Design review of a nanobody against an RNase H type-1 domain-containing protein

The target is an RNase H type-1 domain-containing protein from Lactobacillaceae.

Target sequence: MIRLYCDAARQQHSGVSTAGAIVIVNKQQQQFKTTLGPLPDNHAAEFTALLWILQQLSLQDAMLTIYVDSKIVADSLNKQYAKHYQAYVDDIWLILNQVKFVSIEWISEKENLGAHHLALQMLHQKNKS

Starting nanobody, numbered sequentially along the chain: QVQLVESGGGLVQAGGSLRLSCAASGSTSGLYRMGWYRQAPGKQRELVAVIFTLGITRYADSVEGRSTISSDNAKNTVYLQLSSLKPEDTAVYYCNARLFYSEGPPGLQDYWGQGTQVTVSS

Folding the sequences together gives this model.
């Protein structure tokens, strides 16, 4: 059973984006963060963050629960349809189709603070020169 | 800017095999997947196989069990091995690279090769 919390941070001015994720396996927590580059909006950043973290995990025949704090991201993935983000949805499902079971759940921002904080830490590191 | 150079196309008899190669060069820091598409005359371009940088692979139903995509990440190169070829596999095969971002416009970017012809004779 893998539980994944994922979030992104994005500077409005530059589009520079980062990601944070918390992965819990058998009550053991791993923390991940990275840069994502410049992205056009917050939803693109959140989709990209998820696509990035899913590539870090051993997902073959896994039981996976994904938590995100964007309702649009969660709804798009559950419907496998997104008017403006279909390429992200398709690629994420190309990866997810290897799992035995996946649940994609929308949660509040307050329930996702750990992933958000990791993304912000990465964003602040990018701003130092 | 990413440049893709395909090779390995050609004429092959039905039942035969072919190996396609595609090397990516240029600004590849955001690269997260490469893949192969094909387009037969009068048809839409269709996905054949995809490999993500961590090795996850996916195949179109039409080639599953008859194809293998692999990568040499040190060379930014992907290979498509096609076997048990059929006349309906005849198409121009295009390499694709998808990046989260590039030096150009922000956001998800697709780059394409010029294509390599595969012809399967009866």
């Amino acid at each position: 059973m893998i539980r994944l919390y994922c979030d992104a941070a994005r500077q409005q001015h530059s589009g520079v984006s980062t990601a944070g994720a918390i992965v819990i396996v058998n009550k053991q927590q791993q923390q991940f963060k990275t840069t994502l580059g410049p992205l056009p909006d917050n939803h693109a950043a959140e989709f990209t963050a998820l696509l990035w973290i899913l590539q870090q995990l051993s997902l073959q025949d896994a039981m996976l629960t994904i938590y995100v704090d964007s309702k649009i991201v969660a709804d798009s993935l559950n419907k496998q349809y997104a008017k403006h983000y279909q390429a992200y949805v398709d690629d994420i499902w190309l990866i997810l189709n290897q799992v035995k079971f996946v649940s994609i759940e929308w949660i509040s921002e307050k329930e996702n603070l750990g992933a958000h904080h990791l993304a912000l830490q990465m964003l602040h590191q990018k701003n130092k020169s | 800017q990413v440049q893709l150079v395909e090779s390995g196309g050609g004429l092959v008899q039905a039942g035969g095999s072919l190996r396609l190669s595609c090397a990516a060069s240029g600004s590849t820091s955001g690269l997260y997947r490469m893949g192969w598409y094909r387009q037969a005359p009068g048809k839409q371009r269709e996905l054949v196989a995809v490999i993500f940088t961590l090795g996850i692979t996916r195949y179109a139903d039409s080639v599953e069990g008859r194809s293998t995509i692999s990568s040499d990440n040190a060379k930014n190169t992907v290979y498509l091995q096609l076997s048990s070829l059929k006349p309906e596999d005849t198409a121009v095969y295009y390499c694709n690279a998808r990046l989260f971002y590039s030096e150009g416009p922000p956001g998800l970017q697709d780059y394409w090769g010029q294509g390599t012809q595969v012809t399967v004779s009866s």

All structures and binding outcomes here are predictions, with no measurements behind them.

If the starting binder, the initial reference, undergoes Phe52Lys, its complex is predicted to form far less readily. Phe52 in CDR2 lies against target Asp91, Leu94 and Ile95. The candidate has no reliable pose, but a charged lysine probably suits that largely hydrophobic patch poorly.

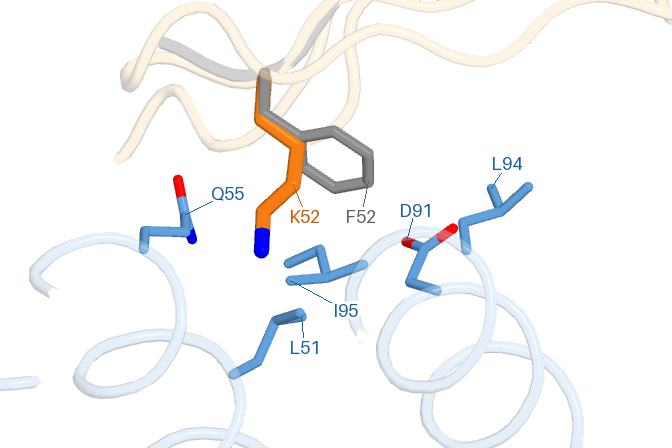
Phe52Lys overlaid on the reference pose near target Asp91, Leu94 and Ile95, with the old side chain gray, the new orange and target residues blue. Throughout, dashed lines are the polar contacts of just the one model drawn; a bond that most other predictions lack is treated as absent in the text.

Carrying Arg33Gly/Arg58Gly, the binder is predicted to bind far worse than the reference. Arg33 in CDR1 forms a salt bridge with target Asp91, while Arg58 in CDR2 rests on target Leu94 and hydrogen-bonds to its backbone. Glycines can replace neither side chain, and no dependable pose emerges. Either loss could be responsible.

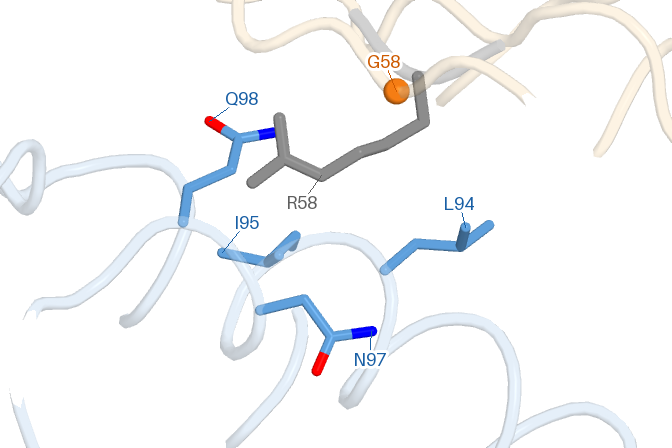
Arg58Gly near target Leu94, Ile95, Asn97 and Gln98.

Grafting Tyr32Thr/Arg58Gly onto the reference loosens its predicted grip. Tyr32 in CDR1 contacts target Leu51 and hydrogen-bonds to Asp91, whereas threonine only grazes target Gln55. Gly58 holds no lasting contact. Binder Leu47 and Val50 now meet target Leu94, apparently without making up the difference.

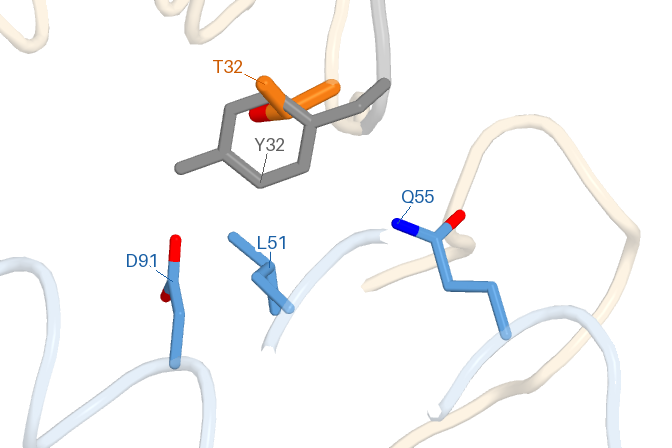
Tyr32Thr near target Leu51, Gln55 and Asp91.

Adding Arg58Ala/Arg98Asn is expected to make binding weaker. Arg98 in CDR3 supplies a second salt bridge to target Asp91, which the shorter, neutral asparagine hardly reaches. Ala58 gives up the hydrogen bond to the backbone of target Leu94, so both edits may contribute.

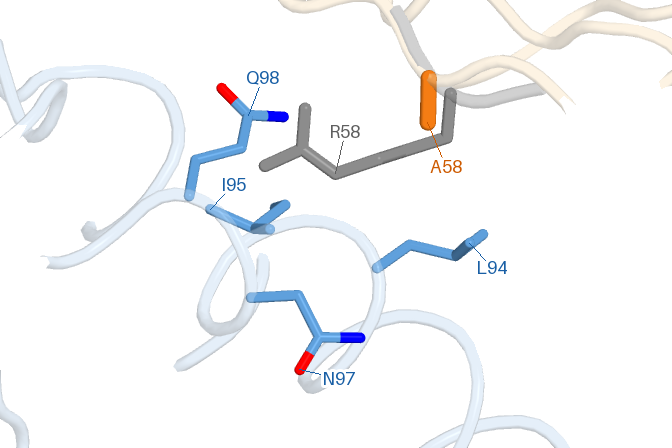
Arg58Ala near target Leu94, Ile95, Asn97 and Gln98.

If the binder undergoes Leu54Phe/Tyr101Asp, its complex is predicted to form far less readily. Phe54 sits against target Gln55 as leucine does. Tyr101 in CDR3 covers target Leu36, Gly37 and Pro38, but aspartate finds no steady partner, although binder Ser102 picks up Pro38. A charge beside this nonpolar stretch is a plausible cause, untested on its own.

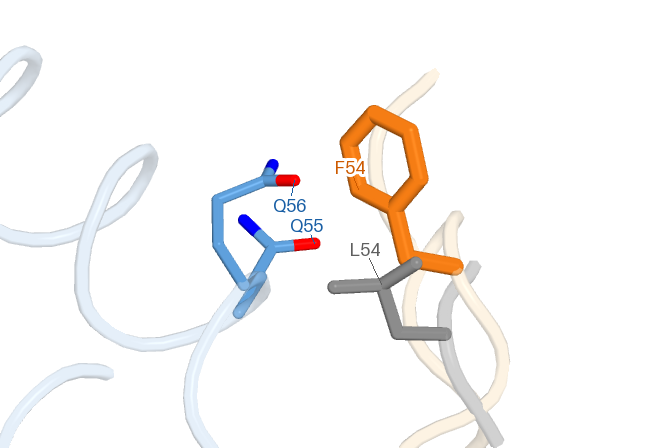
Leu54Phe near target Gln55 and Gln56.

Carrying Arg33Leu/Phe100Met, the binder is predicted to bind worse than the reference. Leu33 merely brushes target Asp91 and Leu94 and cannot form a salt bridge. In CDR3, Met100 keeps the contact with target Thr48 but trades Leu51 for Trp52. The missing charge may matter more, though the effects are not separated.

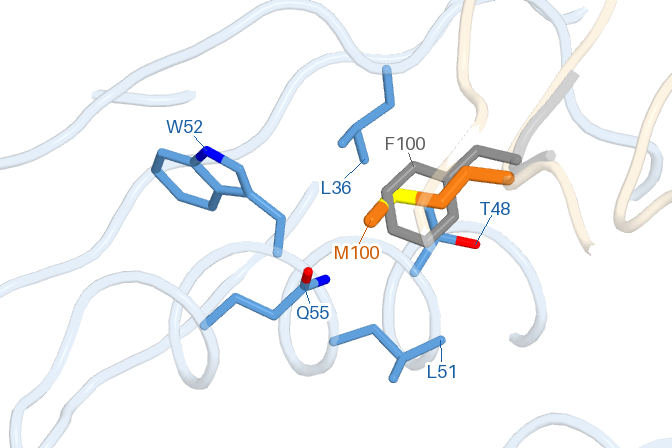
Phe100Met near target Thr48, Leu51 and Trp52.

Grafting Tyr32Arg onto the reference loosens its modelled grip. Arginine might be expected to pair with target Asp91, yet it hydrogen-bonds to the backbone of target Leu36, abandoning tyrosine's contacts with Leu51 and Asp91. Binder Tyr101 also loses target Gly37, and new contacts from binder Leu54, Phe100 and Ser102 seem insufficient to compensate.

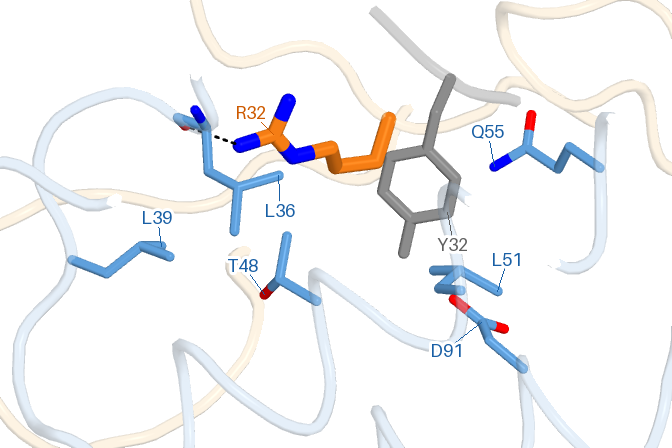
Tyr32Arg near target Leu36, Leu51 and Asp91.

Adding Phe100Tyr/Tyr101Phe is expected to make binding tighter, and this candidate becomes the reference. In effect, a hydroxyl moves one position along CDR3. Tyr100 retains target Thr48 and Leu51 and gains a hydrogen bond to Gln55, while Phe101 still covers target Leu36, Gly37 and Pro38. The benefit could come from the new bond, the less polar ring at 101, or both.

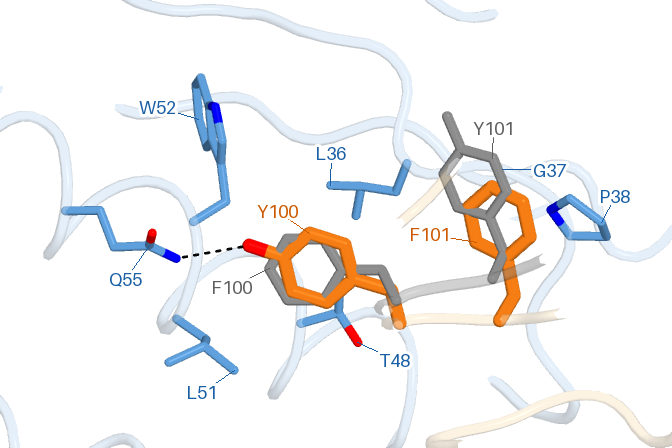
Phe100Tyr/Tyr101Phe near target Leu36, Pro38, Thr48, Leu51 and Gln55.

If this reference undergoes Arg33Asp/Tyr100Phe, its complex is predicted to form far less readily. The candidate cannot be placed with confidence. Phe100 lacks the hydroxyl that reaches target Gln55, but it only restores the starting residue. The likelier cause is Asp33, which replaces a salt-bridge partner of target Asp91 with a like charge.

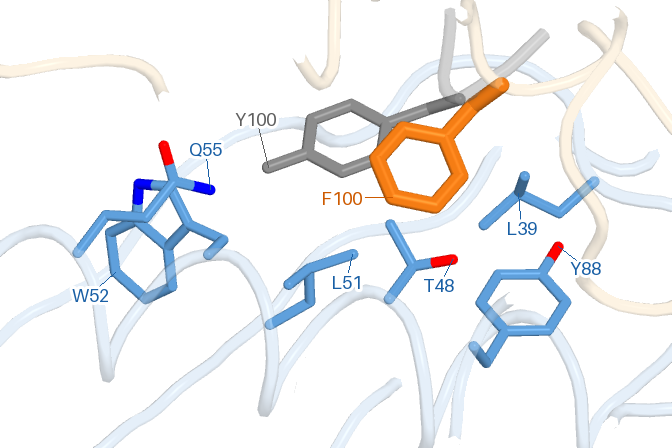
Tyr100Phe overlaid on the reference pose near target Thr48, Leu51 and Gln55.

Carrying Gly107Lys, the binder is predicted to bind far worse than the reference. Gly107 in CDR3 skims target Pro40 and Tyr88, lysine skims His84 and Tyr88, and binder Ile56 loses target Ile95. These small changes hardly explain the drop. The loop may need glycine's small size or backbone freedom.

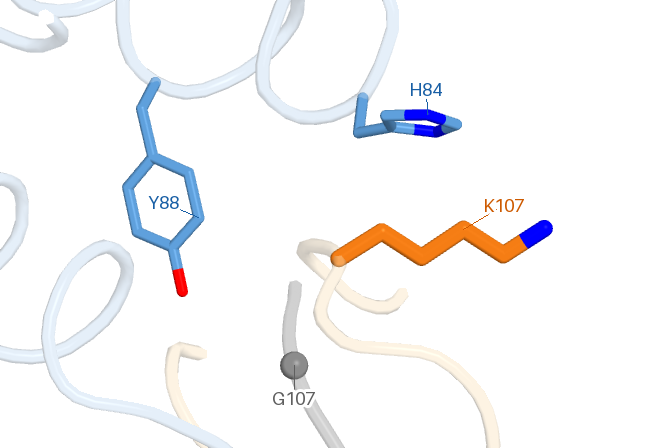
Gly107Lys near target His84 and Tyr88, with the reference overlaid on the candidate's pose.

Grafting Arg33Tyr onto the reference greatly loosens its predicted grip. Arginine both lies against target Asp91 and pairs with its charge, and neutral tyrosine yields no trustworthy pose. As a lone edit, this directly supports a need for arginine at binder position 33.

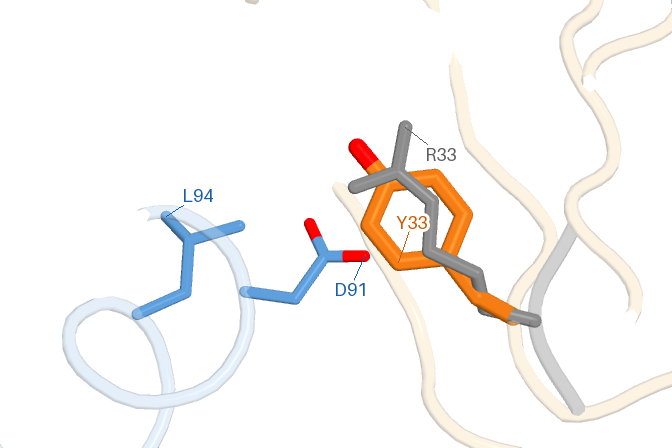
Arg33Tyr near target Asp91 and Leu94.

Adding Arg58Gly/Tyr100Phe is expected to leave binding about the same, so the reference stands. Gly58 loses arginine's hydrogen bond to target Leu94 and most of its packing against Leu94 and Gln98. Phe100 keeps target Thr48 and Leu51 without the bond to Gln55. Unless the edits offset each other, neither hydrogen bond is essential, which suggests that the earlier setbacks involving Arg58 owe more to the accompanying edits.

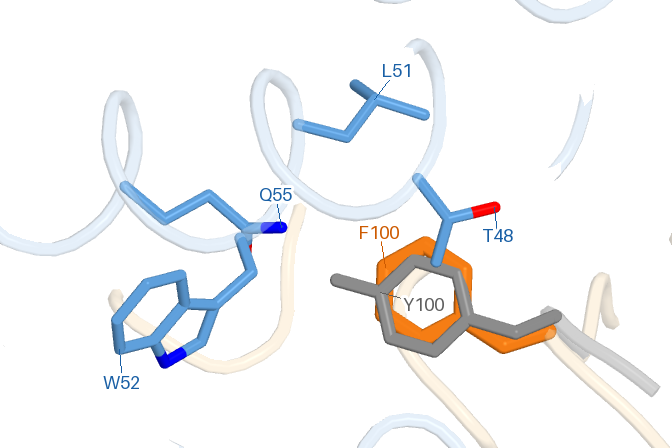
Tyr100Phe near target Thr48, Leu51, Trp52 and Gln55.

If the binder undergoes Tyr32Arg/Phe101Tyr, its complex is predicted to form less readily. Arg32 again leaves target Leu51 and Asp91 for the backbone of Leu36. Binder residue 101 slides from target Leu36, Gly37 and Pro38 to Leu39 and Pro40, and binder Tyr100 loses target Thr48 and Gln55. The result is consistent with the cost of Tyr32Arg alone.

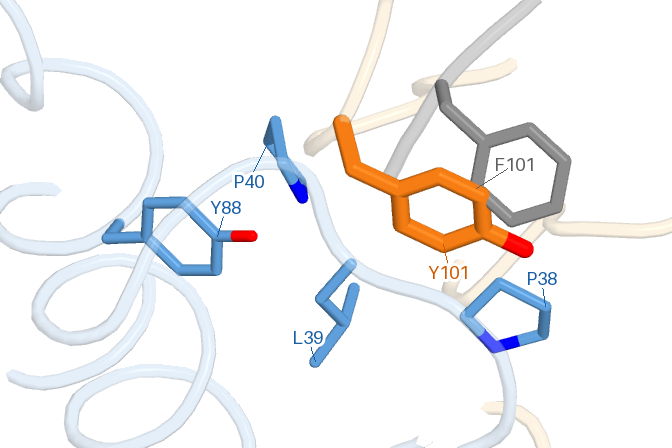
Phe101Tyr near target Pro38, Leu39 and Pro40, with the reference overlaid on the candidate's pose.

Carrying Tyr32Val/Tyr100Leu, the binder is predicted to bind better than the reference and replaces it. Both tyrosine hydrogen bonds disappear. Val32 scarcely reaches target Leu51 and Asp91, while Leu100 settles against target Leu39, Thr48 and Tyr88. Binder Leu47 and Ser102 gain target Leu94 and Pro38 respectively, and the backbone of binder Leu54 hydrogen-bonds to target Gln55, though binder Arg33, Ile56 and Phe101 lose some packing. The smaller side chains may let the binder seat differently, but neither can be credited alone.

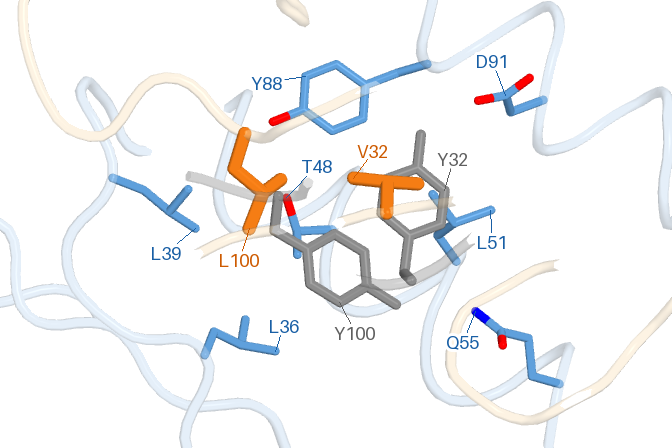
Tyr32Val/Tyr100Leu near target Leu39, Thr48, Leu51, Tyr88 and Asp91.

Grafting Phe101Thr onto the new reference improves its predicted grip, and the edit is kept. In this setting, both side chains make only glancing contact with target Pro38, Leu39 and Pro40. Binder Pro105 gains target Tyr85, while binder Leu100 and Pro106 lose packing against target Tyr88 and His84 respectively. The contacts offer no clear explanation, though shedding an underused ring may help CDR3 settle.

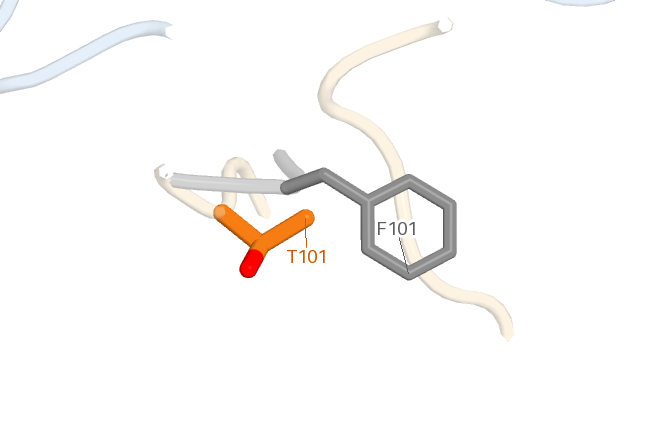
Phe101Thr, with no target residue close enough to be drawn.

Adding Val50Trp is expected to make binding much weaker. Val50 in CDR2 fits against target Leu94, and the candidate has no reliable pose. The bulky indole probably overfills that space.

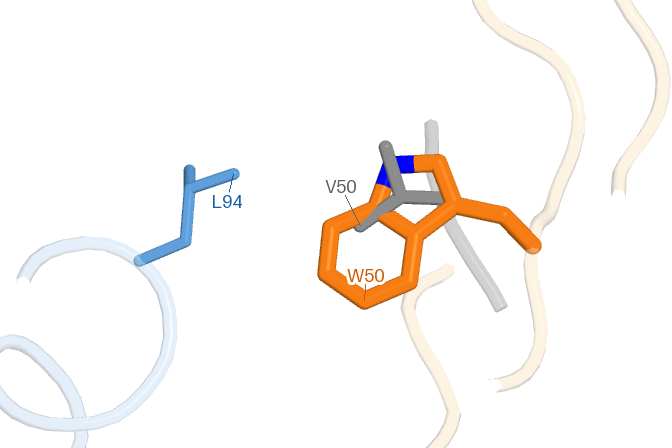
Val50Trp near target Leu94.

The best design carries Tyr32Val/Phe100Leu/Tyr101Thr relative to the start. Its interface is confidently modelled, and it is predicted to bind far better than the starting nanobody.

Final sequence: QVQLVESGGGLVQAGGSLRLSCAASGSTSGLVRMGWYRQAPGKQRELVAVIFTLGITRYADSVEGRSTISSDNAKNTVYLQLSSLKPEDTAVYYCNARLLTSEGPPGLQDYWGQGTQVTVSS

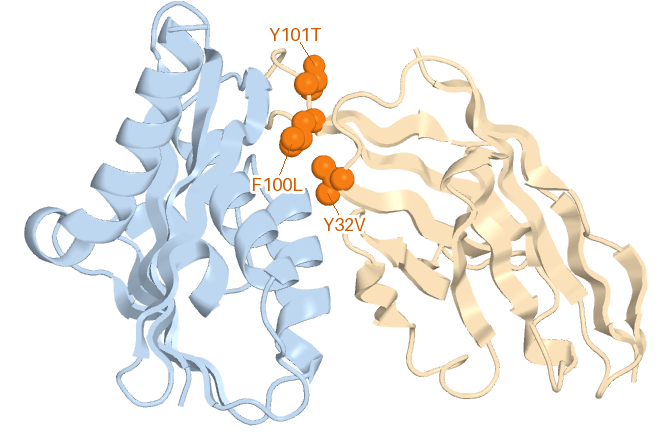
The final complex, with the target pale blue, the binder pale orange and the side chains of Tyr32Val/Phe100Leu/Tyr101Thr as orange spheres.

The predictions favor a binder that meets target Asp91 with positive charge from Arg33 and Arg98, with the firmer evidence for Arg33. They also favor hydrophobic cover for target Leu94 and Ile95, supplied by binder Leu47, a compact Val50 and an aromatic Phe52. Binder Leu54 and Ile56 rest against target Gln55, while binder Arg58 appears replaceable despite its contacts.

In CDR3, the favored arrangement puts Leu100 against target Leu39 and Thr48, accompanied by a small Val32 in CDR1 and, in that setting, Thr101. It retains Gly107, with binder Pro105, Pro106 and Leu108 lying along target Tyr85, Ala87 and Tyr88. On the binder, the predictions argue against replacing Arg33, against arginine at 32, lysine at 52 or 107 and tryptophan at 50, and, less certainly, against aspartate at 101.